Client: The target is a DUF4440 domain-containing protein from a Candidatus Aminicenantes bacterium, possibly just one domain of it.

Target sequence: MFRLGPFFLPLSLYLLTSTAHDLERAFLQNNASILARLFNPGAAIQVFLPEPISFSDILTAKQAQVFFERLLAAYPTLEFFIDTTFPFVPSRERWLIRARWSFTDKRQLRQHVVRIHFLVRLVNPNQRGKAGWKIIEMRAEKI

Starting 77-residue minibinder: NEDDEKFYKELDEIFKQFFKEINEALERGGDKEEYRKIFKEFAERLKEALKKNPGVDPEIKKEVKESVKYLYRKFVR

This is the structural model for those sequences.
Amino acid sequence: MFRLGPFFLPLSLYLLTSTAHDLERAFLQNNASILARLFNPGAAIQVFLPEPISFSDILTAKQAQVFFERLLAAYPTLEFFIDTTFPFVPSRERWLIRARWSFTDKRQLRQHVVRIHFLVRLVNPNQRGKAGWKIIEMRAEKI
Amino acid sequence: NEDDEKFYKELDEIFKQFFKEINEALERGGDKEEYRKIFKEFAERLKEALKKNPGVDPEIKKEVKESVKYLYRKFVR
Repeated sequence: MFRLGPFFLPLSLYLLTSTAHDLERAFLQNNASILARLFNPGAAIQVFLPEPISFSDILTAKQAQVFFERLLAAYPTLEFFIDTTFPFVPSRERWLIRARWSFTDKRQLRQHVVRIHFLVRLVNPNQRGKAGWKIIEMRAEKI
Repeated sequence: NEDDEKFYKELDEIFKQFFKEINEALERGGDKEEYRKIFKEFAERLKEALKKNPGVDPEIKKEVKESVKYLYRKFVR
């Protein structure tokens, strides 16, 4: 007799809160290792970042970690603020986390502000992992 | 088991109610005292749910507590 475990159904909003907290910590601390916790090793991540970064590609989890290590070193965060878009009706498939991210271009000593969207998907544990919201797309636009 | 399922449904309802009340208060332009009241009720309900389920995995309890700290800083501070 197959039943889905109760952990997957009732914890989705709590887990979404945890994901938002990790996003904030990762950017404010310029810590790509924290961000990498939100990557699913078995799935690709679409990344689109405008000028001055100018990057558009699909990355594996490992590629994304290396990319953001370099990115946050070259473009350290000044402010990172998540707009509150938490649902009050449960969703277990996908959610969009929106944030305002300002950073310095260390090469040019210029400040930039973008609106960045993280499309996250609730991923059930594969026997060994924990359930969690994982990033499948990061898309930013100039403000 | 039914007890575990009941706990996790209760947890989800507690978070859902909190976000509903906070979002409504933000839309009304509520003050910090209103947010504190909403958060206090949320924290009390969460504490009661944990008391009912003392065998909760310590790692899950830790993650819940970290989420509560984040929400406090986000909305109440």

What is the site like?

Consultant: It combines a helical stretch of the target, S12 to E24, with strand residue I82 and loop residues L9 to L11, T85 to F88, P90 and R128. All structures and binding effects here are computed predictions, with no experimental standing. The starting binder has no reliably modelled position on the target.

Client: What does F75→L, in the binder's third helix, do?

Consultant: Predicted affinity falls. The substitution trades an aromatic ring for a smaller aliphatic group, but neither version docks convincingly, so contacts cannot explain the result.

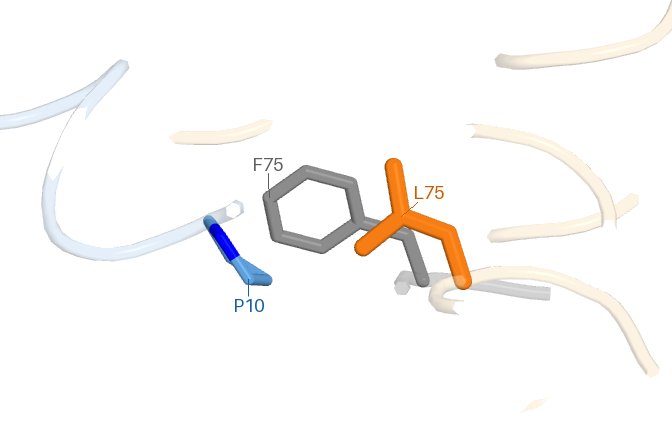
F75→L near target P10, with the old binder laid onto the new pose; close-ups show old side chains in gray, new ones in orange and target residues in blue. Dashes in these pictures mark polar contacts in a single prediction; only those that persist from model to model count as bonds in the text.

Client: And Y8→F in the first helix, with K74→R in the third?

Consultant: This mutant also lowers predicted affinity. It removes a hydroxyl and swaps one positive group for another, again without a trustworthy interface to interpret. The starting design remains the running best.

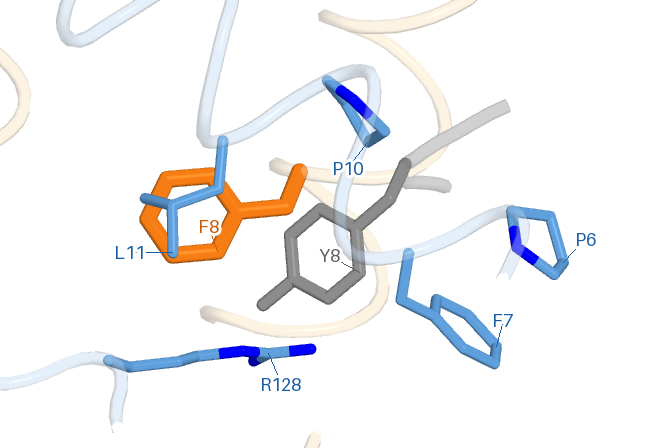
Y8→F with target P6, F7, P10, L11 and R128.

Client: How does K16→A, in the first helix, fare?

Consultant: Predicted affinity rises, and this becomes the running best. The binder now has a credible placement, with its A16 against target F88. A methyl group probably fits beside that ring more easily than a long, charged lysine, and alanine also favors helix formation.

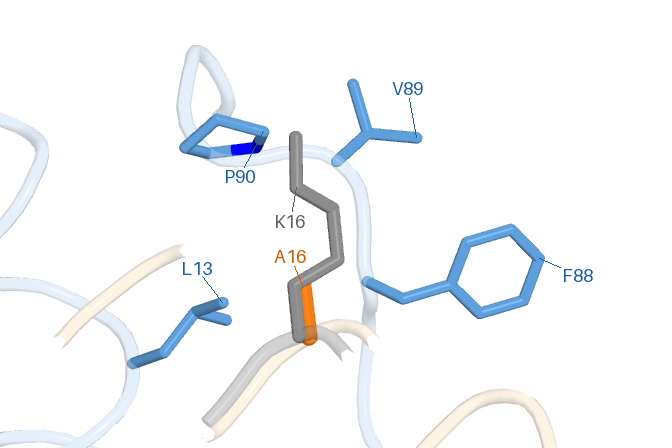
K16→A with target L13, F88, V89 and P90.

Client: What about S67→A and V68→A in the third helix?

Consultant: The pair raises predicted affinity, and both are carried forward. Binder position 67 rests on target T17 before and after, while 68 makes no lasting contact either way. Alanine may suit T17's methyl group or steady the helix, but neither substitution can be credited separately.

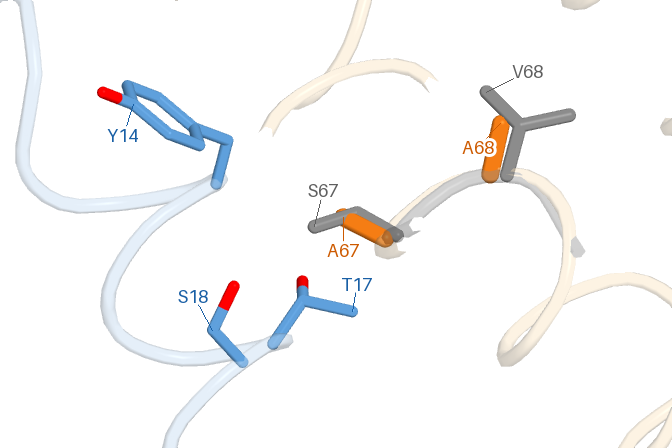
S67→A and V68→A with target Y14, T17 and S18.

Client: What happens with Y8→F alone?

Consultant: Predicted affinity falls sharply. Binder Y8 lies against target L11 and R128, and with phenylalanine the docking becomes uncertain. Only the hydroxyl differs, so it seems to matter, perhaps by suiting the polar surroundings of R128, although no specific hydrogen bond accounts for it.

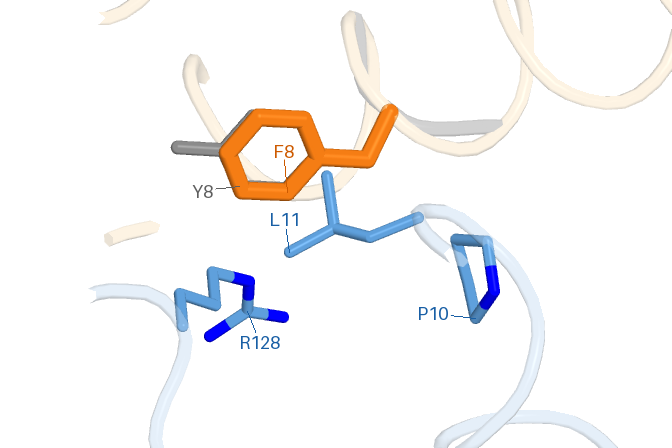
Y8→F laid onto the earlier pose, with target P10, L11 and R128.

Client: How about F19→W in the first helix, with K74→F?

Consultant: There is a large fall in predicted affinity. In the running best, binder F19 touches target F86, while binder K74 forms a salt bridge with target E24 and a hydrogen bond to the target's I82 backbone. The mutant has no dependable placement. Tryptophan may be too bulky, and phenylalanine can make neither of lysine's bonds, so either could be responsible.

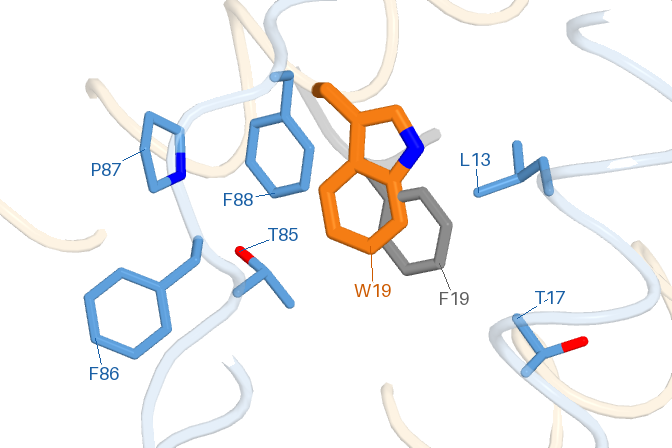
F19→W with target L13, T17 and T85 to F88.

Client: And K9→R in the first helix, with L71→I in the third?

Consultant: Predicted affinity drops steeply. Binder K9 only grazes target P10, whereas binder L71 sits against target T17, and the mutant no longer docks reliably. Isoleucine branches close to the backbone, which could disturb the helix or that fit, but the arginine cannot be excluded.

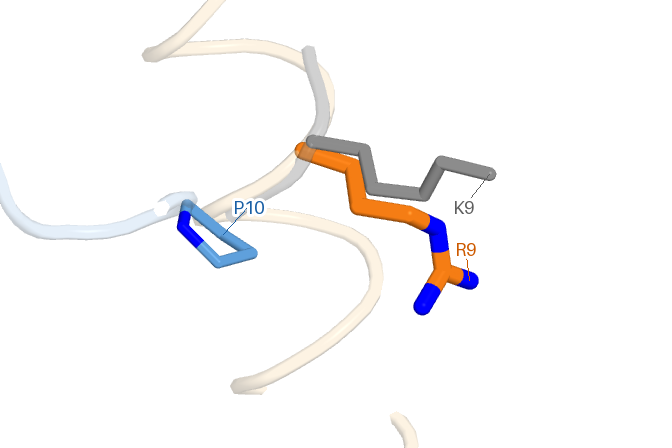
K9→R laid onto the earlier pose, with target P10.

Client: What does K20→E do in the first helix?

Consultant: It lowers predicted affinity greatly. Binder K20 lies along target F88, and glutamate leaves the placement in doubt. Lysine's long carbon chain and positive charge plausibly suit an aromatic ring better than a shorter, negative side chain does.

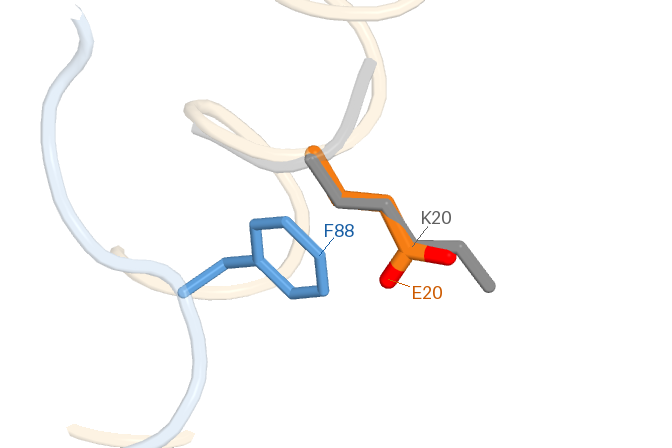
K20→E laid onto the earlier pose, with target F88.

Client: What of Y8→W together with A16→V?

Consultant: Predicted affinity falls a long way. The contacts of binder Y8 with target L11 and R128, and of binder A16 with target F88, give way to an unsettled interface. Both replacements are larger, so crowding is possible at either spot. Tryptophan, like phenylalanine, also lacks tyrosine's hydroxyl.

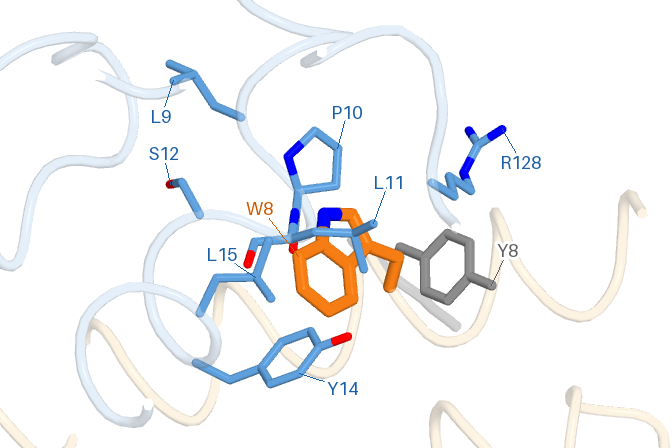
Y8→W laid onto the earlier pose, with target L9 to S12, Y14, L15 and R128.

Client: How does D12→N, in the first helix, compare?

Consultant: Predicted affinity is essentially unchanged, so the running best stands. Binder D12 touches target P10 and L13. Asparagine keeps both contacts and adds hydrogen bonds to the backbone of target S12 and L13. Extra bonds need not bring a net gain, perhaps because they replace bonds to water.

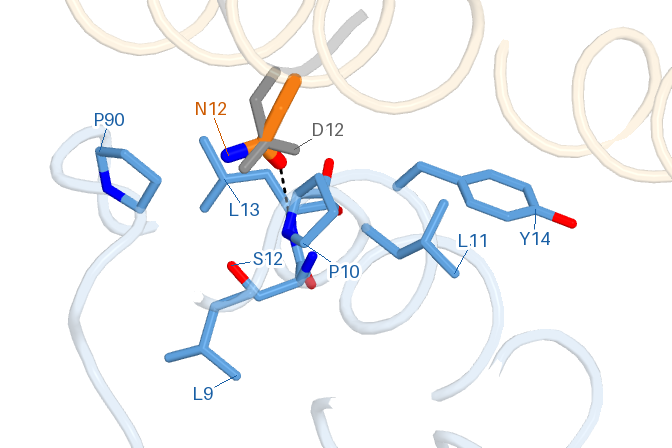
D12→N with target L9 to Y14 and P90.

Client: And D12→E, with V64→I in the third helix?

Consultant: Predicted affinity rises, making this the running best. Binder E12 keeps target P10 and L13, reaches L11, S12 and P90, and hydrogen-bonds to the S12 side chain and the backbone of S12 and L13. Its extra carbon probably helps it cap the start of the target helix, where free backbone NH groups welcome a negative charge. Binder position 64 stays against target Y14, and binder F19 gains target F88. The isoleucine may contribute too, as the two substitutions arrive together.

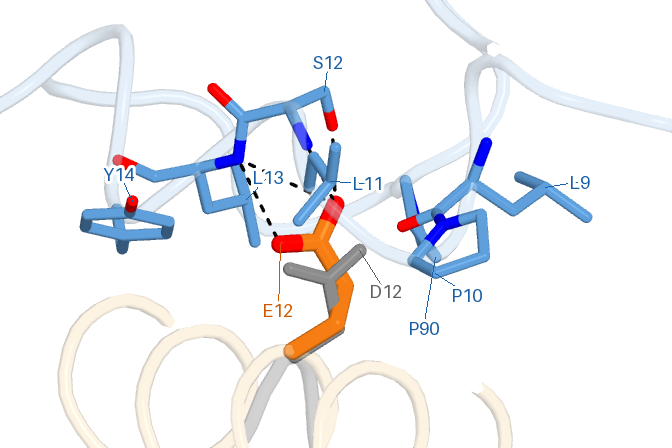
D12→E with target L9 to Y14 and P90.

Client: What comes of F19→L with L71→I?

Consultant: A steep fall in predicted affinity. Binder F19 meets target F86 and F88, and binder L71 meets target T17, but the mutant has no secure position. Losing an aromatic ring is one possible cause. The other is L71→I, which also appears in an earlier unfavorable pair.

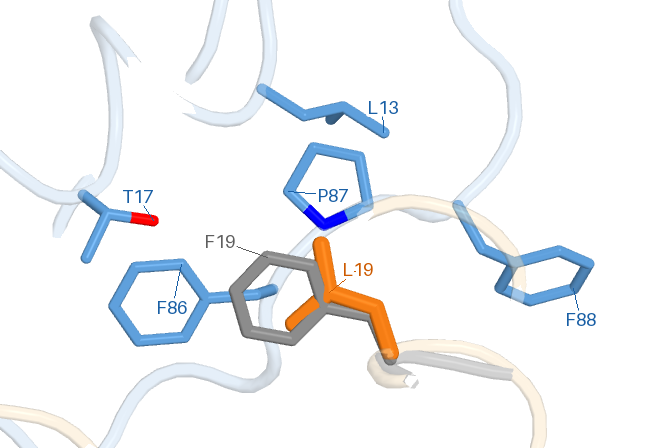
F19→L laid onto the earlier pose, with target L13, T17 and F86 to F88.

Client: What about L11→D in the binder's first helix?

Consultant: Predicted affinity rises sharply, and the substitution joins the running best. The leucine leans on target Y14, whereas the aspartate only brushes target P10, L11 and Y14. Meanwhile binder F19 gains target L13 and binder E63 gains target Y14, while binder Y8 loses target P10 and binder R73 loses a hydrogen bond to target H21. The smaller, polar residue may let the helices seat better, though the contacts do not fully explain so large a gain.

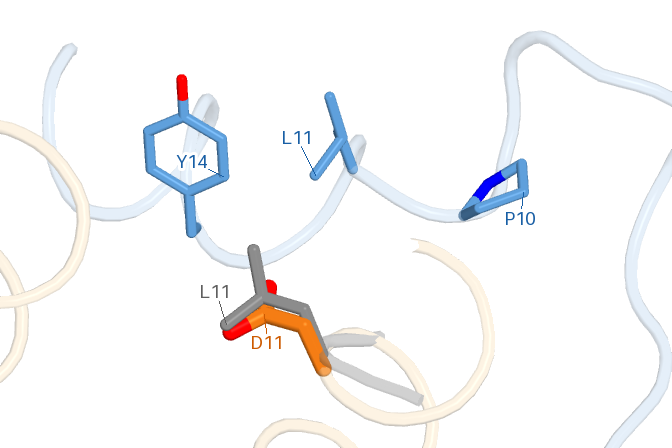
L11→D with target P10, L11 and Y14.

Client: How do R73→N and K74→R fare in the third helix?

Consultant: They bring predicted affinity far down. Binder R73 has a salt bridge with target E24, while asparagine makes no persistent contact. At binder position 74, arginine keeps lysine's packing and backbone bond with target I82, adding a bond to the target's T84 backbone and contact with its F86. Binder Y70 also gains packing and a hydrogen bond with target E24. The lost charge pair may outweigh these additions, but the arginine could be at fault too.

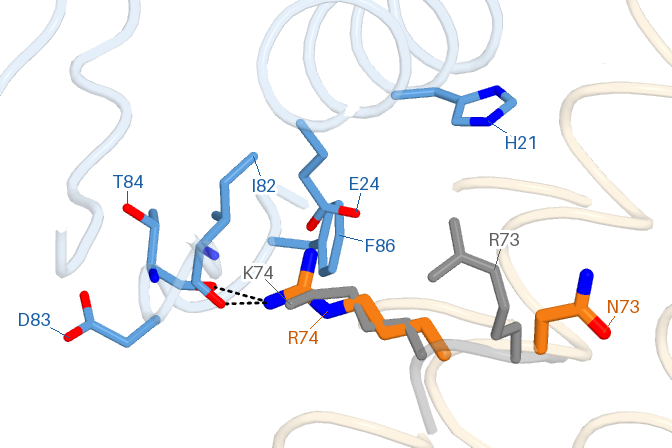
R73→N and K74→R with target H21, E24, I82, D83, T84 and F86.

Client: And E12→F with K74→I?

Consultant: Predicted affinity plunges. Binder E12 nestles along target L9 to L13, hydrogen-bonding to P10, S12 and L13, while binder K74 bonds to the backbone of target I82. The mutant cannot be placed with confidence. Neither new side chain can hydrogen-bond, so the pair probably removes polar anchors from both ends of the site.

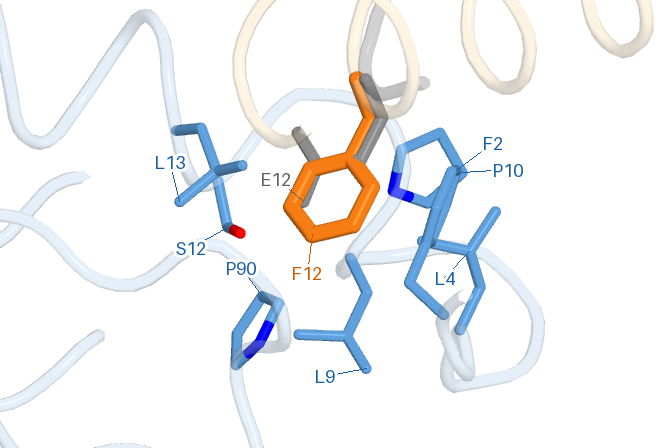
E12→F laid onto the earlier pose, with target F2, L4, L9, P10, S12, L13 and P90.

Client: What does Q17→F do in the binder's first helix?

Consultant: The fall in predicted affinity is large. Neither residue keeps a regular contact with the target, so local contacts offer no explanation. Farther away, binder R73 trades its salt bridge with target E24 for a hydrogen bond to target H21, and binder Y70 moves against target E24. That salt bridge also disappears in the mutant with R73→N, which suggests that it matters.

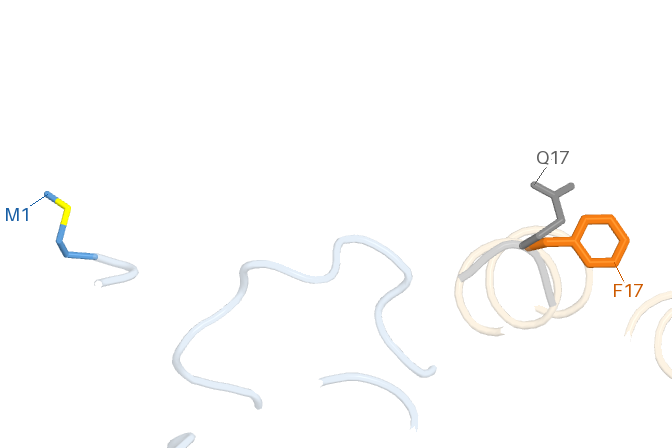
Q17→F with target M1.

Client: How about E63→F and I64→M in the third helix?

Consultant: Predicted affinity falls heavily. Binder E63 and I64 both press on target Y14, with E63 also hydrogen-bonding to it, and the mutant's docking is unreliable. Phenylalanine cannot make that bond, and flexible methionine may support the ring less well. Their shares of the loss are unknown.

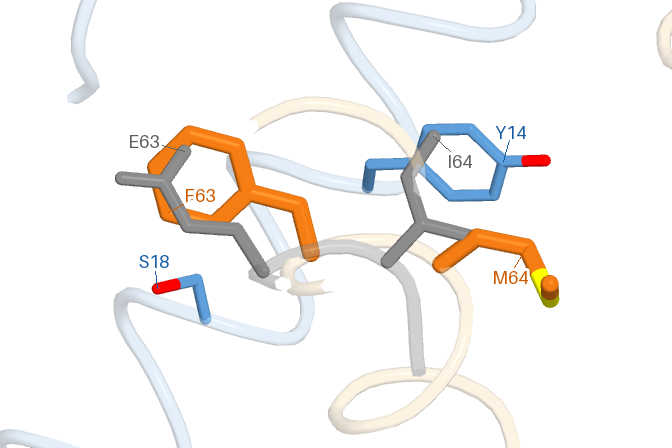
E63→F and I64→M with target Y14 and S18.

Client: And F19→L by itself?

Consultant: It is enough to lower predicted affinity sharply. Binder F19 spans target L13, F86 and F88, and leucine leaves no convincing interface. Given the earlier pair containing tryptophan, this patch seems to favor phenylalanine's particular size and flat shape, though only leucine appears alone.

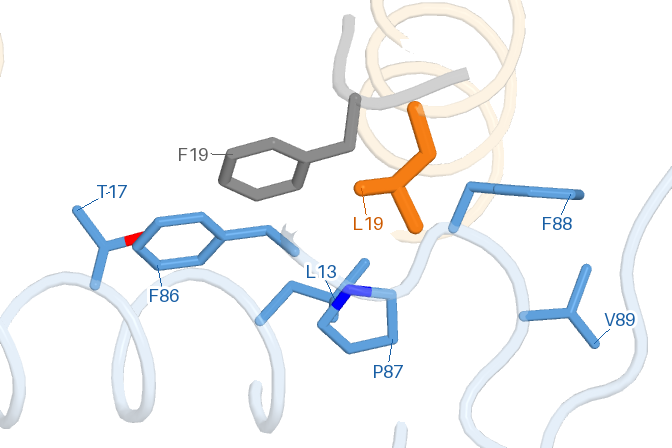
F19→L laid onto the earlier pose, with target L13, T17 and F86 to V89.

Client: Which design is best overall?

Consultant: The one carrying L11→D, D12→E, K16→A, V64→I, S67→A and V68→A. Its predicted affinity is far above the start's, and its interface is modelled with confidence.

Final sequence: NEDDEKFYKEDEEIFAQFFKEINEALERGGDKEEYRKIFKEFAERLKEALKKNPGVDPEIKKEIKEAAKYLYRKFVR

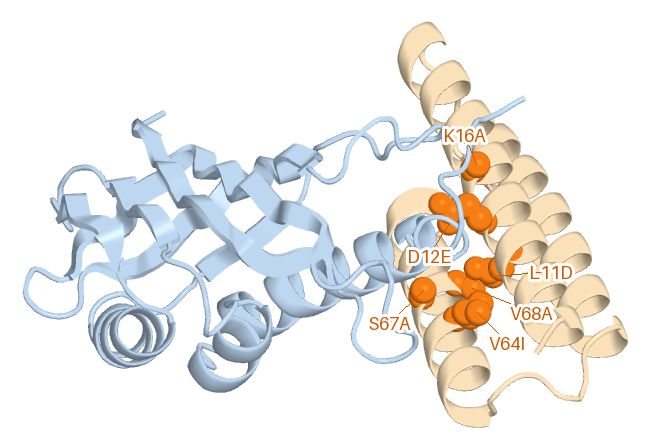
The final complex, with the target in pale blue, the binder in pale orange and side chains that differ from the start as orange spheres.

Client: So what does this target want from a binder?

Consultant: The predictions favor a hydrophobic core of contacts with polar anchors around it. On the binder's first helix, that means aromatic F15 against target L13 and Y14, and F19 against target L13, F86 and F88. Small A16 and long, positive K20 flank target F88. Binder Y8 meets target L11 and R128, E12 caps the target helix, and N23 bonds to the target's F86 backbone. Binder position 11 does better with aspartate than leucine, despite making little contact.

On the third helix, the predictions favor polar E63 and aliphatic I64 against target Y14, with A67, Y70 and L71 around target T17. Positive R73 pairs with target E24, and K74 donates a hydrogen bond to the target's I82 backbone. Evidence for these comes from paired substitutions or contacts alone.

The clearest things to avoid in the binder are removing Y8's hydroxyl, shrinking F19 to leucine, reversing the charge at 20, restoring lysine at 16 and putting phenylalanine at 17. More tentatively, the predictions disfavor isoleucine at 71, losing the charge at 73, and hydrophobic replacements for the polar anchors at 12, 63 and 74.